Interviewer: The target is a rifampin ADP-ribosyl transferase from Lactobacillales, and the binder is a 119-residue nanobody.

Target: MEKVHDEGPFYHGTKAELKIGDYLRAGFVSNYDSRVTMNHIYFTALKDGAGFAAQIAAGKAEVPHVYLVEPTGPYENDPNVTDKKFSGNPTRSYRSTAPLKVIAEVTDWTRQPQDKIDILRKKITTRATNSKTAIIN

Starting design: EVQLVESGGGLVQPGGSLTLSCAASGFTVSSYLMAWYRQAPGKKRELVAGIRGNGSPFYMDSVKGRFTISRDNAKNSVYLQMNSLRAEDTAVYYCAALSDGPDDPRDYWGQGTLVTVSS

Here is the predicted structure of the unmutated complex.
């Protein structure tokens, strides 16, 4: 079976508290548009990218977590970031309809300042009403 | 009955080498994500390296370039070759078989083998 040539390691950033052996499944409400329920689970080979996503998800009130994950089925480039501002998939971002297996928590990722995260969360909420930036589900 | 039996731990000087073995019974190692974890005193268990059913390995940054995970399907065994050992590699090392599908969610762990890196 031919697959995406990136074999990881892969990371998933979240506000959810998970354990080794847990499965992450699609069906979460989008962090980018609360009207959208995601039909894919998303991950990246860039640890700090997962960290950023975790901070966006957690905001000020919750604790961000980054997990090392293993996809349990086929995966593809994330169409929301592939061939957009830059050609290809420079963020090494992927999605799958199959669950991700949690195999570790990692804590050695770079944190962005909270005020930067707060500003970006506000911008994301504003963008959610603009159809030109609609999520590709 | 599923069993994972680690061996090969011991005392080694900094810069030295050691090979850990994990013999599996009751399942086929190529059907699981096989991994080595380690736990130093007072610290959380951390992932070291894994090898997928298709033979593709991956490593944590702290060991990349120094450790090599491998699998021998005929012996139903997984190995961790540890080179250029450092004091911070001192830990109990655990072999794990992690299910790669939600239909059989059971994971298995060995009892651990102690590696001590000391002058």
């Amino acid at each position: 079976m031919e697959k995406v040539h990136d074999e990881g390691p892969f990371y998933h950033g979240t506000k959810a508290e998970l354990k080794i052996g847990d499965y992450l499944r699609a069906g979460f409400v989008s962090n980018y548009d609360s009207r959208v329920t995601m039909n894919h689970i998303y991950f990246t080979a860039l640890k700090d990218g997962a960290g950023f996503a975790a901070q966006i998800a957690a905001g000020k009130a919750e604790v961000p977590h980054v997990y090392l994950v293993e996809p349990t089925g086929p995966y593809e480039n994330d169409p929301n970031v592939t061939d957009k501002k830059f050609s290809g998939n420079p963020t090494r971002s992927y999605r799958s309809t199959a669950p991700l297996k949690v195999i570790a928590e990692v804590t050695d990722w770079t944190r962005q300042p909270q005020d930067k995260i707060d500003i970006l969360r506000k911008k994301i909420t504003t963008r959610a009403t603009n159809s030109k930036t609609a999520i590709i589900n | 009955e599923v069993q994972l039996v680690e061996s090969g731990g011991g005392l080694v000087q900094p810069g030295g080498s050691l090979t850990l073995s994990c013999a599996a019974s009751g399942f086929t190692v190529s059907s699981y994500l096989m991994a080595w974890y380690r736990q130093a005193p007072g610290k959380k268990r951390e992932l070291v390296a894994g090898i997928r059913g298709n033979g593709s390995p991956f490593y944590m940054d702290s060991v990349k370039g120094r450790f090599t995970i491998s699998r021998d399907n005929a012996k139903n065994s997984v190995y961790l070759q540890m080179n250029s050992l450092r004091a911070e590699d001192t830990a109990v090392y655990y072999c794990a078989a992690l299910s790669d599908g939600p239909d059989d969610p059971r994971d298995y762990w060995g009892q651990g083998t102690l590696v001590t890196v000391s002058s």

How does the nanobody sit?

Designer: Every structure and outcome here is computed, not measured. Numbering runs sequentially along each chain, without an antibody scheme.

The nanobody lies against a surface of strands and loops. Its L33, L47, F58 and L98 gather around target I103, whose backbone accepts a hydrogen bond from binder Y37. Binder R52, D61 and D107 form salt bridges with target E70, K47 and K101, respectively, while CDR3 runs past target Y23.

Interviewer: The first step is L33->N with S56->R. Is binding diminished?

Designer: Yes, greatly, in the prediction. In CDR1, L33 rests against target E70 and I103, and in CDR2, S56 hydrogen-bonds to target E7. Polar asparagine may suit the isoleucine poorly, but the variant cannot be placed reliably. The start remains the current lead.

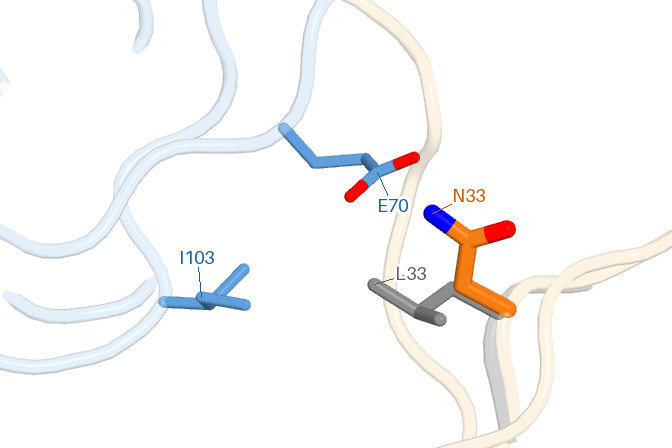
L33->N overlaid on the earlier pose, with the old side chain gray, the new one orange, and target E70 and I103 blue. These views use one predicted model apiece and draw its polar contacts as dashes; only those that persist from model to model count as bonds in the text.

Interviewer: How would you classify P102->M with D107->L?

Designer: Affinity-reducing, as modelled. In CDR3, proline leans on target Y23, whereas methionine finds no lasting partner. Leucine trades the salt bridge to target K101 for contact with target I20. Binder L98 also gains contact with that lysine, but the added packing apparently cannot cover the losses.

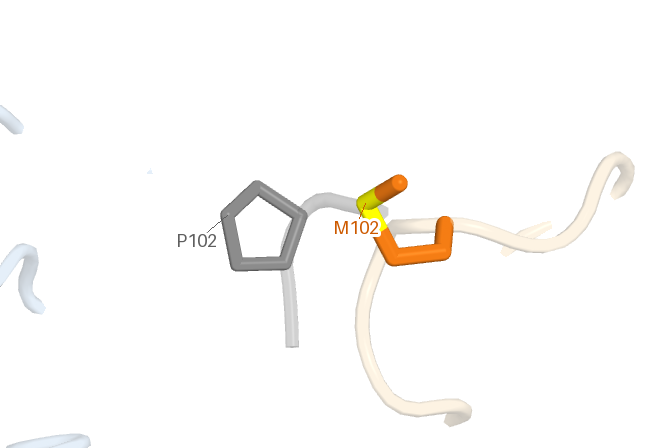
P102->M, with the old binder overlaid on the new pose.

Interviewer: How does a variant with N54->Y, D100->W and P105->I compare with the current lead?

Designer: Its predicted affinity falls far short. N54 in CDR2 has no stable contact, and D100 and P105 in CDR3 only graze the target around Y23. Adding bulk while removing a proline might reshape CDR3, though there is no dependable pose to show it.

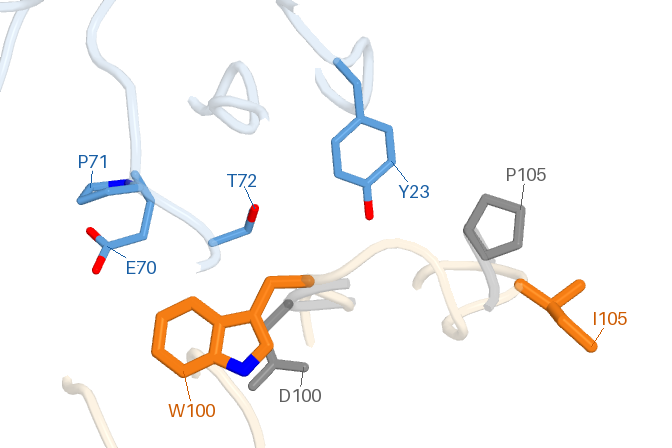
D100->W and P105->I beside target Y23, E70, P71 and T72.

Interviewer: Is F58->L with D104->L expected to enhance or reduce affinity?

Designer: Expected to reduce it. The F58 ring in CDR2 presses on target I103, which the smaller leucine only brushes, and binder L47 loses target L68. In CDR3, position 104 gives up a faint contact with target Y23. Thinner hydrophobic packing is a plausible cause.

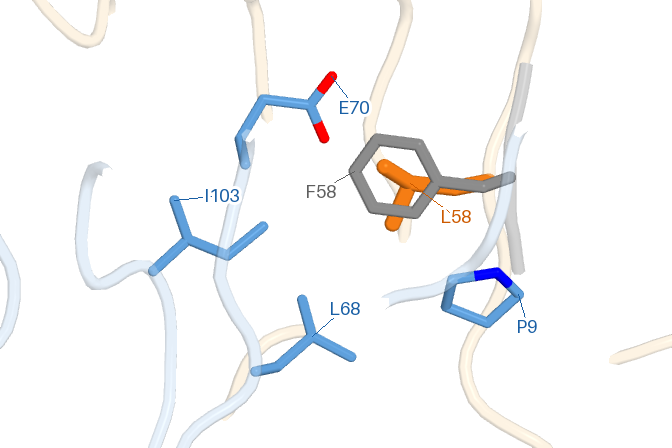
F58->L near target P9, L68, E70 and I103.

Interviewer: Verdict on L33->N, L98->F and D100->Y?

Designer: Strongly detrimental, by prediction. Both leucines touch target I103. One becomes polar and the other bulkier, which could spoil that fit. With no trustworthy pose, I cannot separate their effects from the tyrosine's.

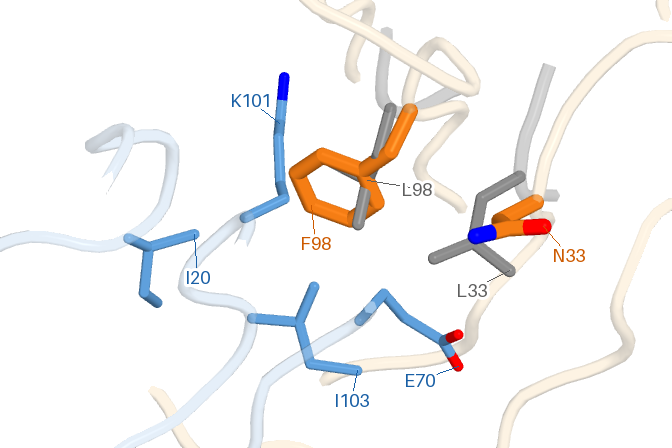
L98->F and L33->N with target I20, E70, K101 and I103.

Interviewer: Rate L33->D, Y59->P and D107->S: helps, hurts or neutral?

Designer: Hurts predicted binding badly. The variant's placement is uncertain, but aspartate would bring a negative charge near target E70, and serine cannot keep the salt bridge to target K101. Binder Y59 only skims target P9, though proline there could distort the CDR2 backbone.

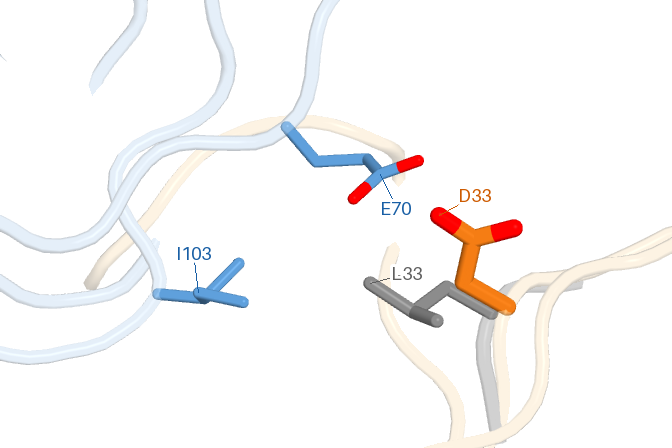
L33->D overlaid on the earlier pose, beside target E70 and I103.

Interviewer: Does D100->G with P102->M diminish binding?

Designer: Yes, the computed drop is large. The proline that meets target Y23 is removed again, now with a flexible glycine nearby. A looser CDR3 would make sense, although no reliable pose supports that reading.

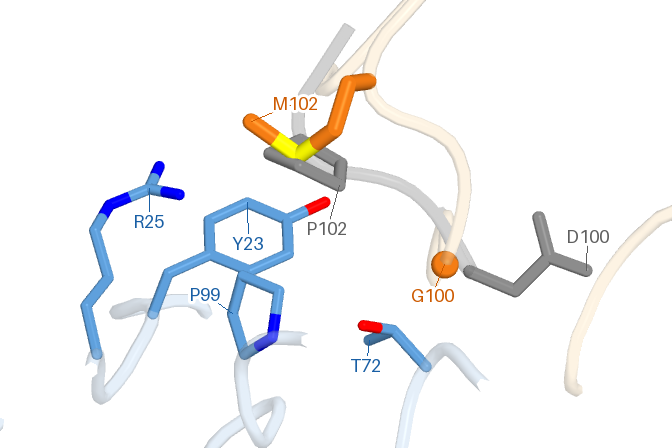
P102->M and D100->G near target Y23, R25, T72 and P99.

Interviewer: Classify L33->F with R52->K.

Designer: Predicted to be affinity-reducing. R52 in CDR2 pairs with target E70 and hydrogen-bonds to the backbone of target E7. Lysine keeps the charge but may not manage both. Phenylalanine keeps position 33 hydrophobic while enlarging it. The pose is unresolved, so either change could be responsible.

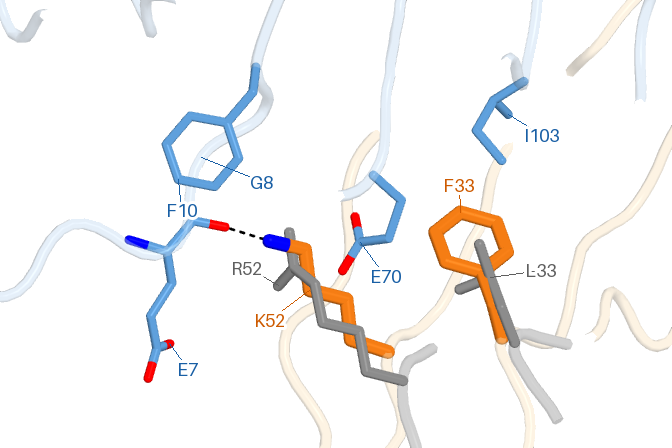
R52->K and L33->F with target E7, E70 and I103.

Interviewer: How does the combination of P57->T, S99->D and P102->T compare?

Designer: It falls short in predicted affinity, so the start is still the current lead. Binder S99 makes backbone hydrogen bonds to target Y23 and K101, and binder P102 meets the same tyrosine. P57 in CDR2 has no regular partner. Losing prolines could loosen both loops, but the new contacts are uncertain.

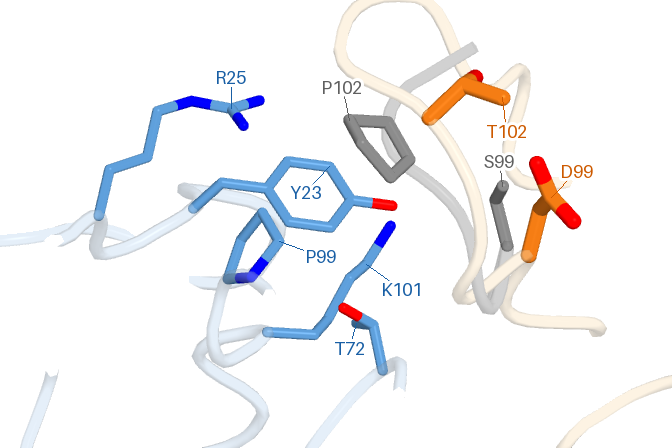
S99->D and P102->T near target Y23, R25, T72, P99 and K101.

Interviewer: Should D100->N with G101->F enhance or reduce affinity?

Designer: It is expected to enhance it, and this becomes the current lead. Where aspartate hardly reaches the target, asparagine hydrogen-bonds to the backbone of target P71 and rests on T72. Phenylalanine loses glycine's backbone bond to target Y23 and only grazes it.

Elsewhere, binder Y37 gains target I20, binder F58 takes over target L68 from binder L47, and binder D61 nears the like-charged target D108. The asparagine's contacts may outweigh the costs, but neither change is tested alone.

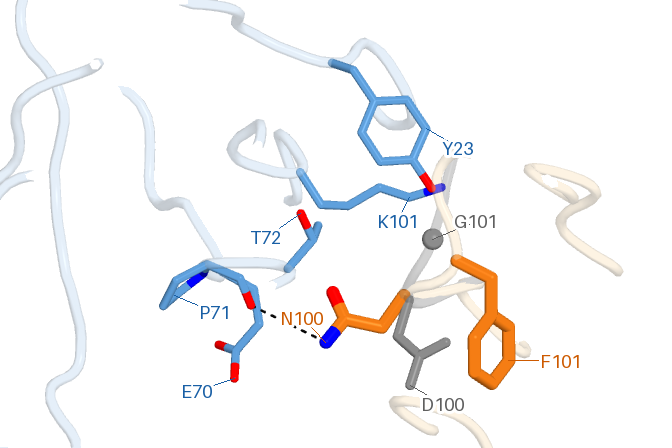
D100->N and G101->F beside target Y23, P71 and T72.

Interviewer: Verdict on N100->S with D107->Y?

Designer: Highly detrimental to modelled binding. The shorter serine loses the bond to target P71 and scarcely reaches T72. Tyrosine gives up the salt bridge to target K101 for glancing contact with target I20 and G21. Packing shifts elsewhere, seemingly without making up for these polar links.

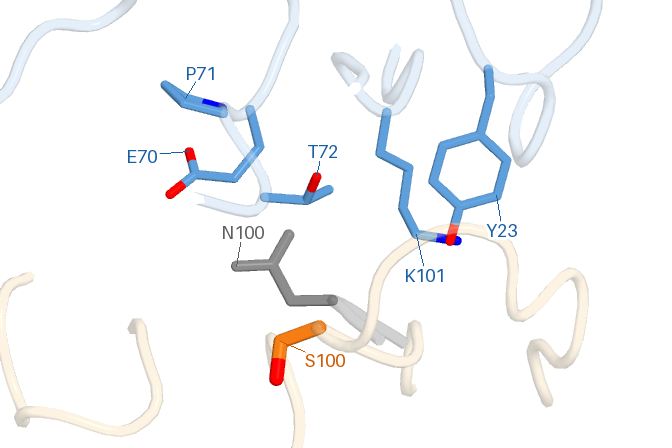
N100->S beside target Y23, P71 and T72.

Interviewer: Rate R52->S with N100->D.

Designer: Hurts severely, according to the prediction. Serine removes the positive partner of target E70, while aspartate returns a negative charge to its neighbourhood, replacing the asparagine bonded to target P71. Repulsion is a reasonable guess, with no firm pose to check it against.

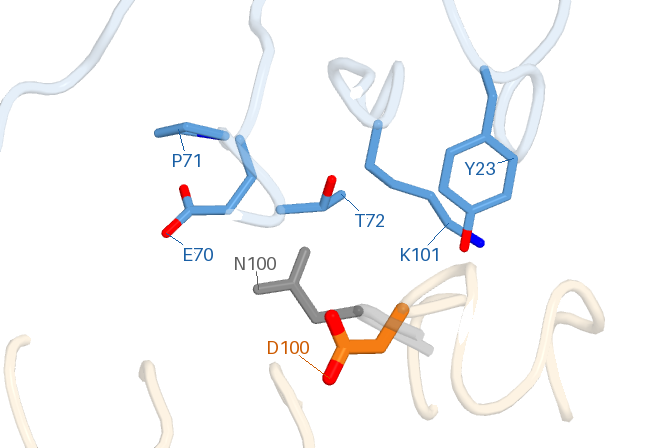
N100->D overlaid on the earlier pose, near target E70, P71 and T72.

Interviewer: Is binding diminished by G53->R with F101->N?

Designer: No, it is predicted to be enhanced, and both changes join N100 in the current lead. Position 53 in CDR2 has no persistent contact before or after, and asparagine brushes target Y23 much as phenylalanine does. Binder L33 even loses target I103. The contacts do not explain this gain.

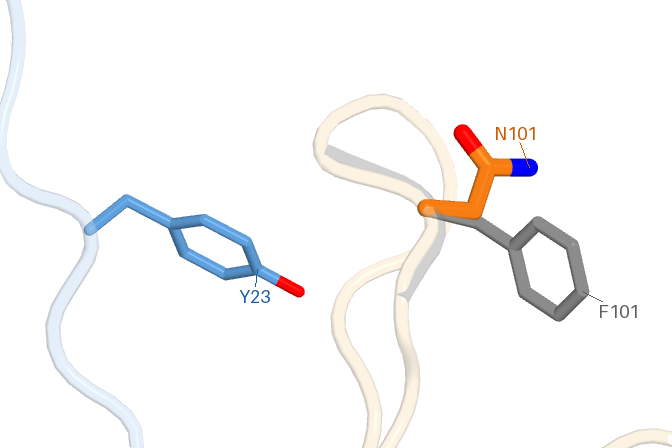
F101->N beside target Y23.

Interviewer: Classify L33->S with D107->S.

Designer: Sharply affinity-reducing, as computed. Position 33 loses its hold on target E70, and the salt bridge to target K101 dwindles to a light touch. Binder N101 gains a backbone bond to target Y23, while binder P105 slips off that ring. The serines probably lack the reach and charge these sites favor.

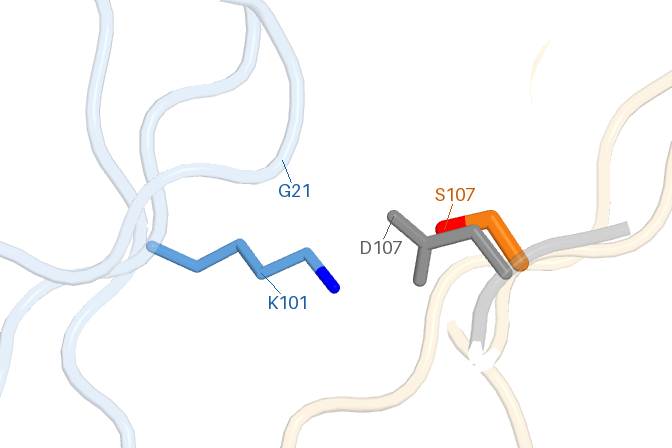
D107->S near target G21 and K101.

Interviewer: How does the variant with L33->Y, R52->I and N100->Y compare with the current lead?

Designer: It outperforms it in predicted affinity, and all three changes are kept. Binder Y33 spans target E70 and I103, where leucine reaches only E70. Position 100 shifts from target T72 to E70. Isoleucine hardly touches that glutamate, giving up arginine's salt bridge and its bond to target E7.

Binder F58 exchanges target I103 for P9, binder M60 gains target V106, and binder S99 adds a hydrogen bond to target Y23, while binder D61 loses its bridge to target K47. Tyrosine packing around E70 may substitute for charge pairing. Y100 also appears in the much poorer fifth step, so the accompanying changes seem to matter.

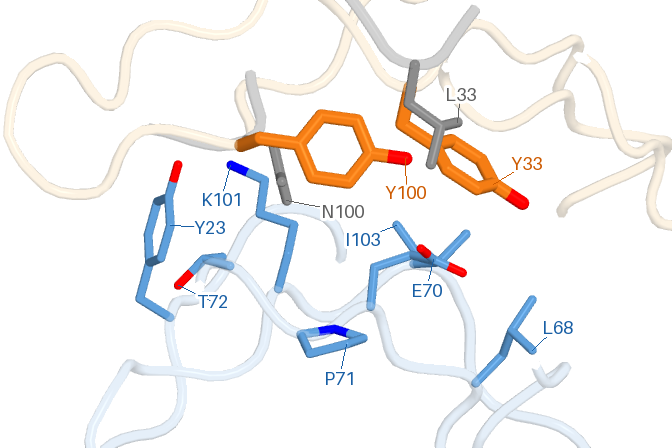
N100->Y and L33->Y with target E70, T72 and I103.

Interviewer: Which design is best overall?

Designer: That one, predicted to be far better than the start. It carries L33->Y, R52->I, G53->R, D100->Y and G101->N.

Final design: EVQLVESGGGLVQPGGSLTLSCAASGFTVSSYYMAWYRQAPGKKRELVAGIIRNGSPFYMDSVKGRFTISRDNAKNSVYLQMNSLRAEDTAVYYCAALSYNPDDPRDYWGQGTLVTVSS

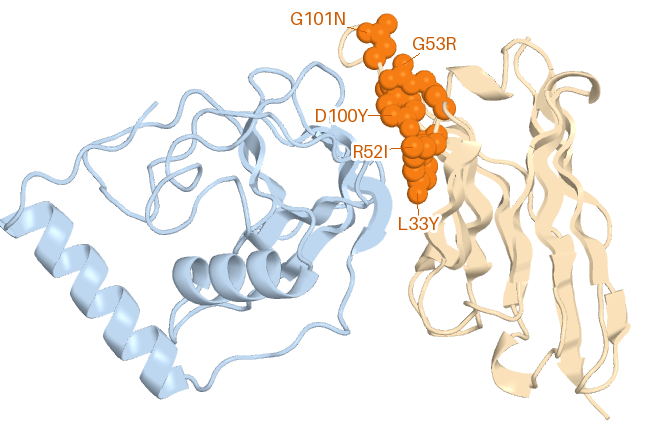
The final complex, with the target pale blue, the binder pale orange and side chains that differ from the start as orange spheres.

Interviewer: What does this target want from a binder?

Designer: The predictions favor hydrophobic and aromatic cover for its strands. Binder Y33, L47 and L98 surround target I103, with binder Y37 bonding to its backbone. Binder F58 covers target P9 and L68, and framework Y37 and W109 meet target I20. Target E70 is served by arginine at 52 or, in the best design, tyrosines at 33 and 100.

In CDR3, they favor backbone bonds from S99 and N101 to target Y23, prolines at 102 and 105 against that ring, and aspartate at 107 for target K101. They disfavor small polar residues at 33, a smaller side chain at 58, and replacing P102 or D107. Every step combines changes, so these preferences are inferences from groups of changes.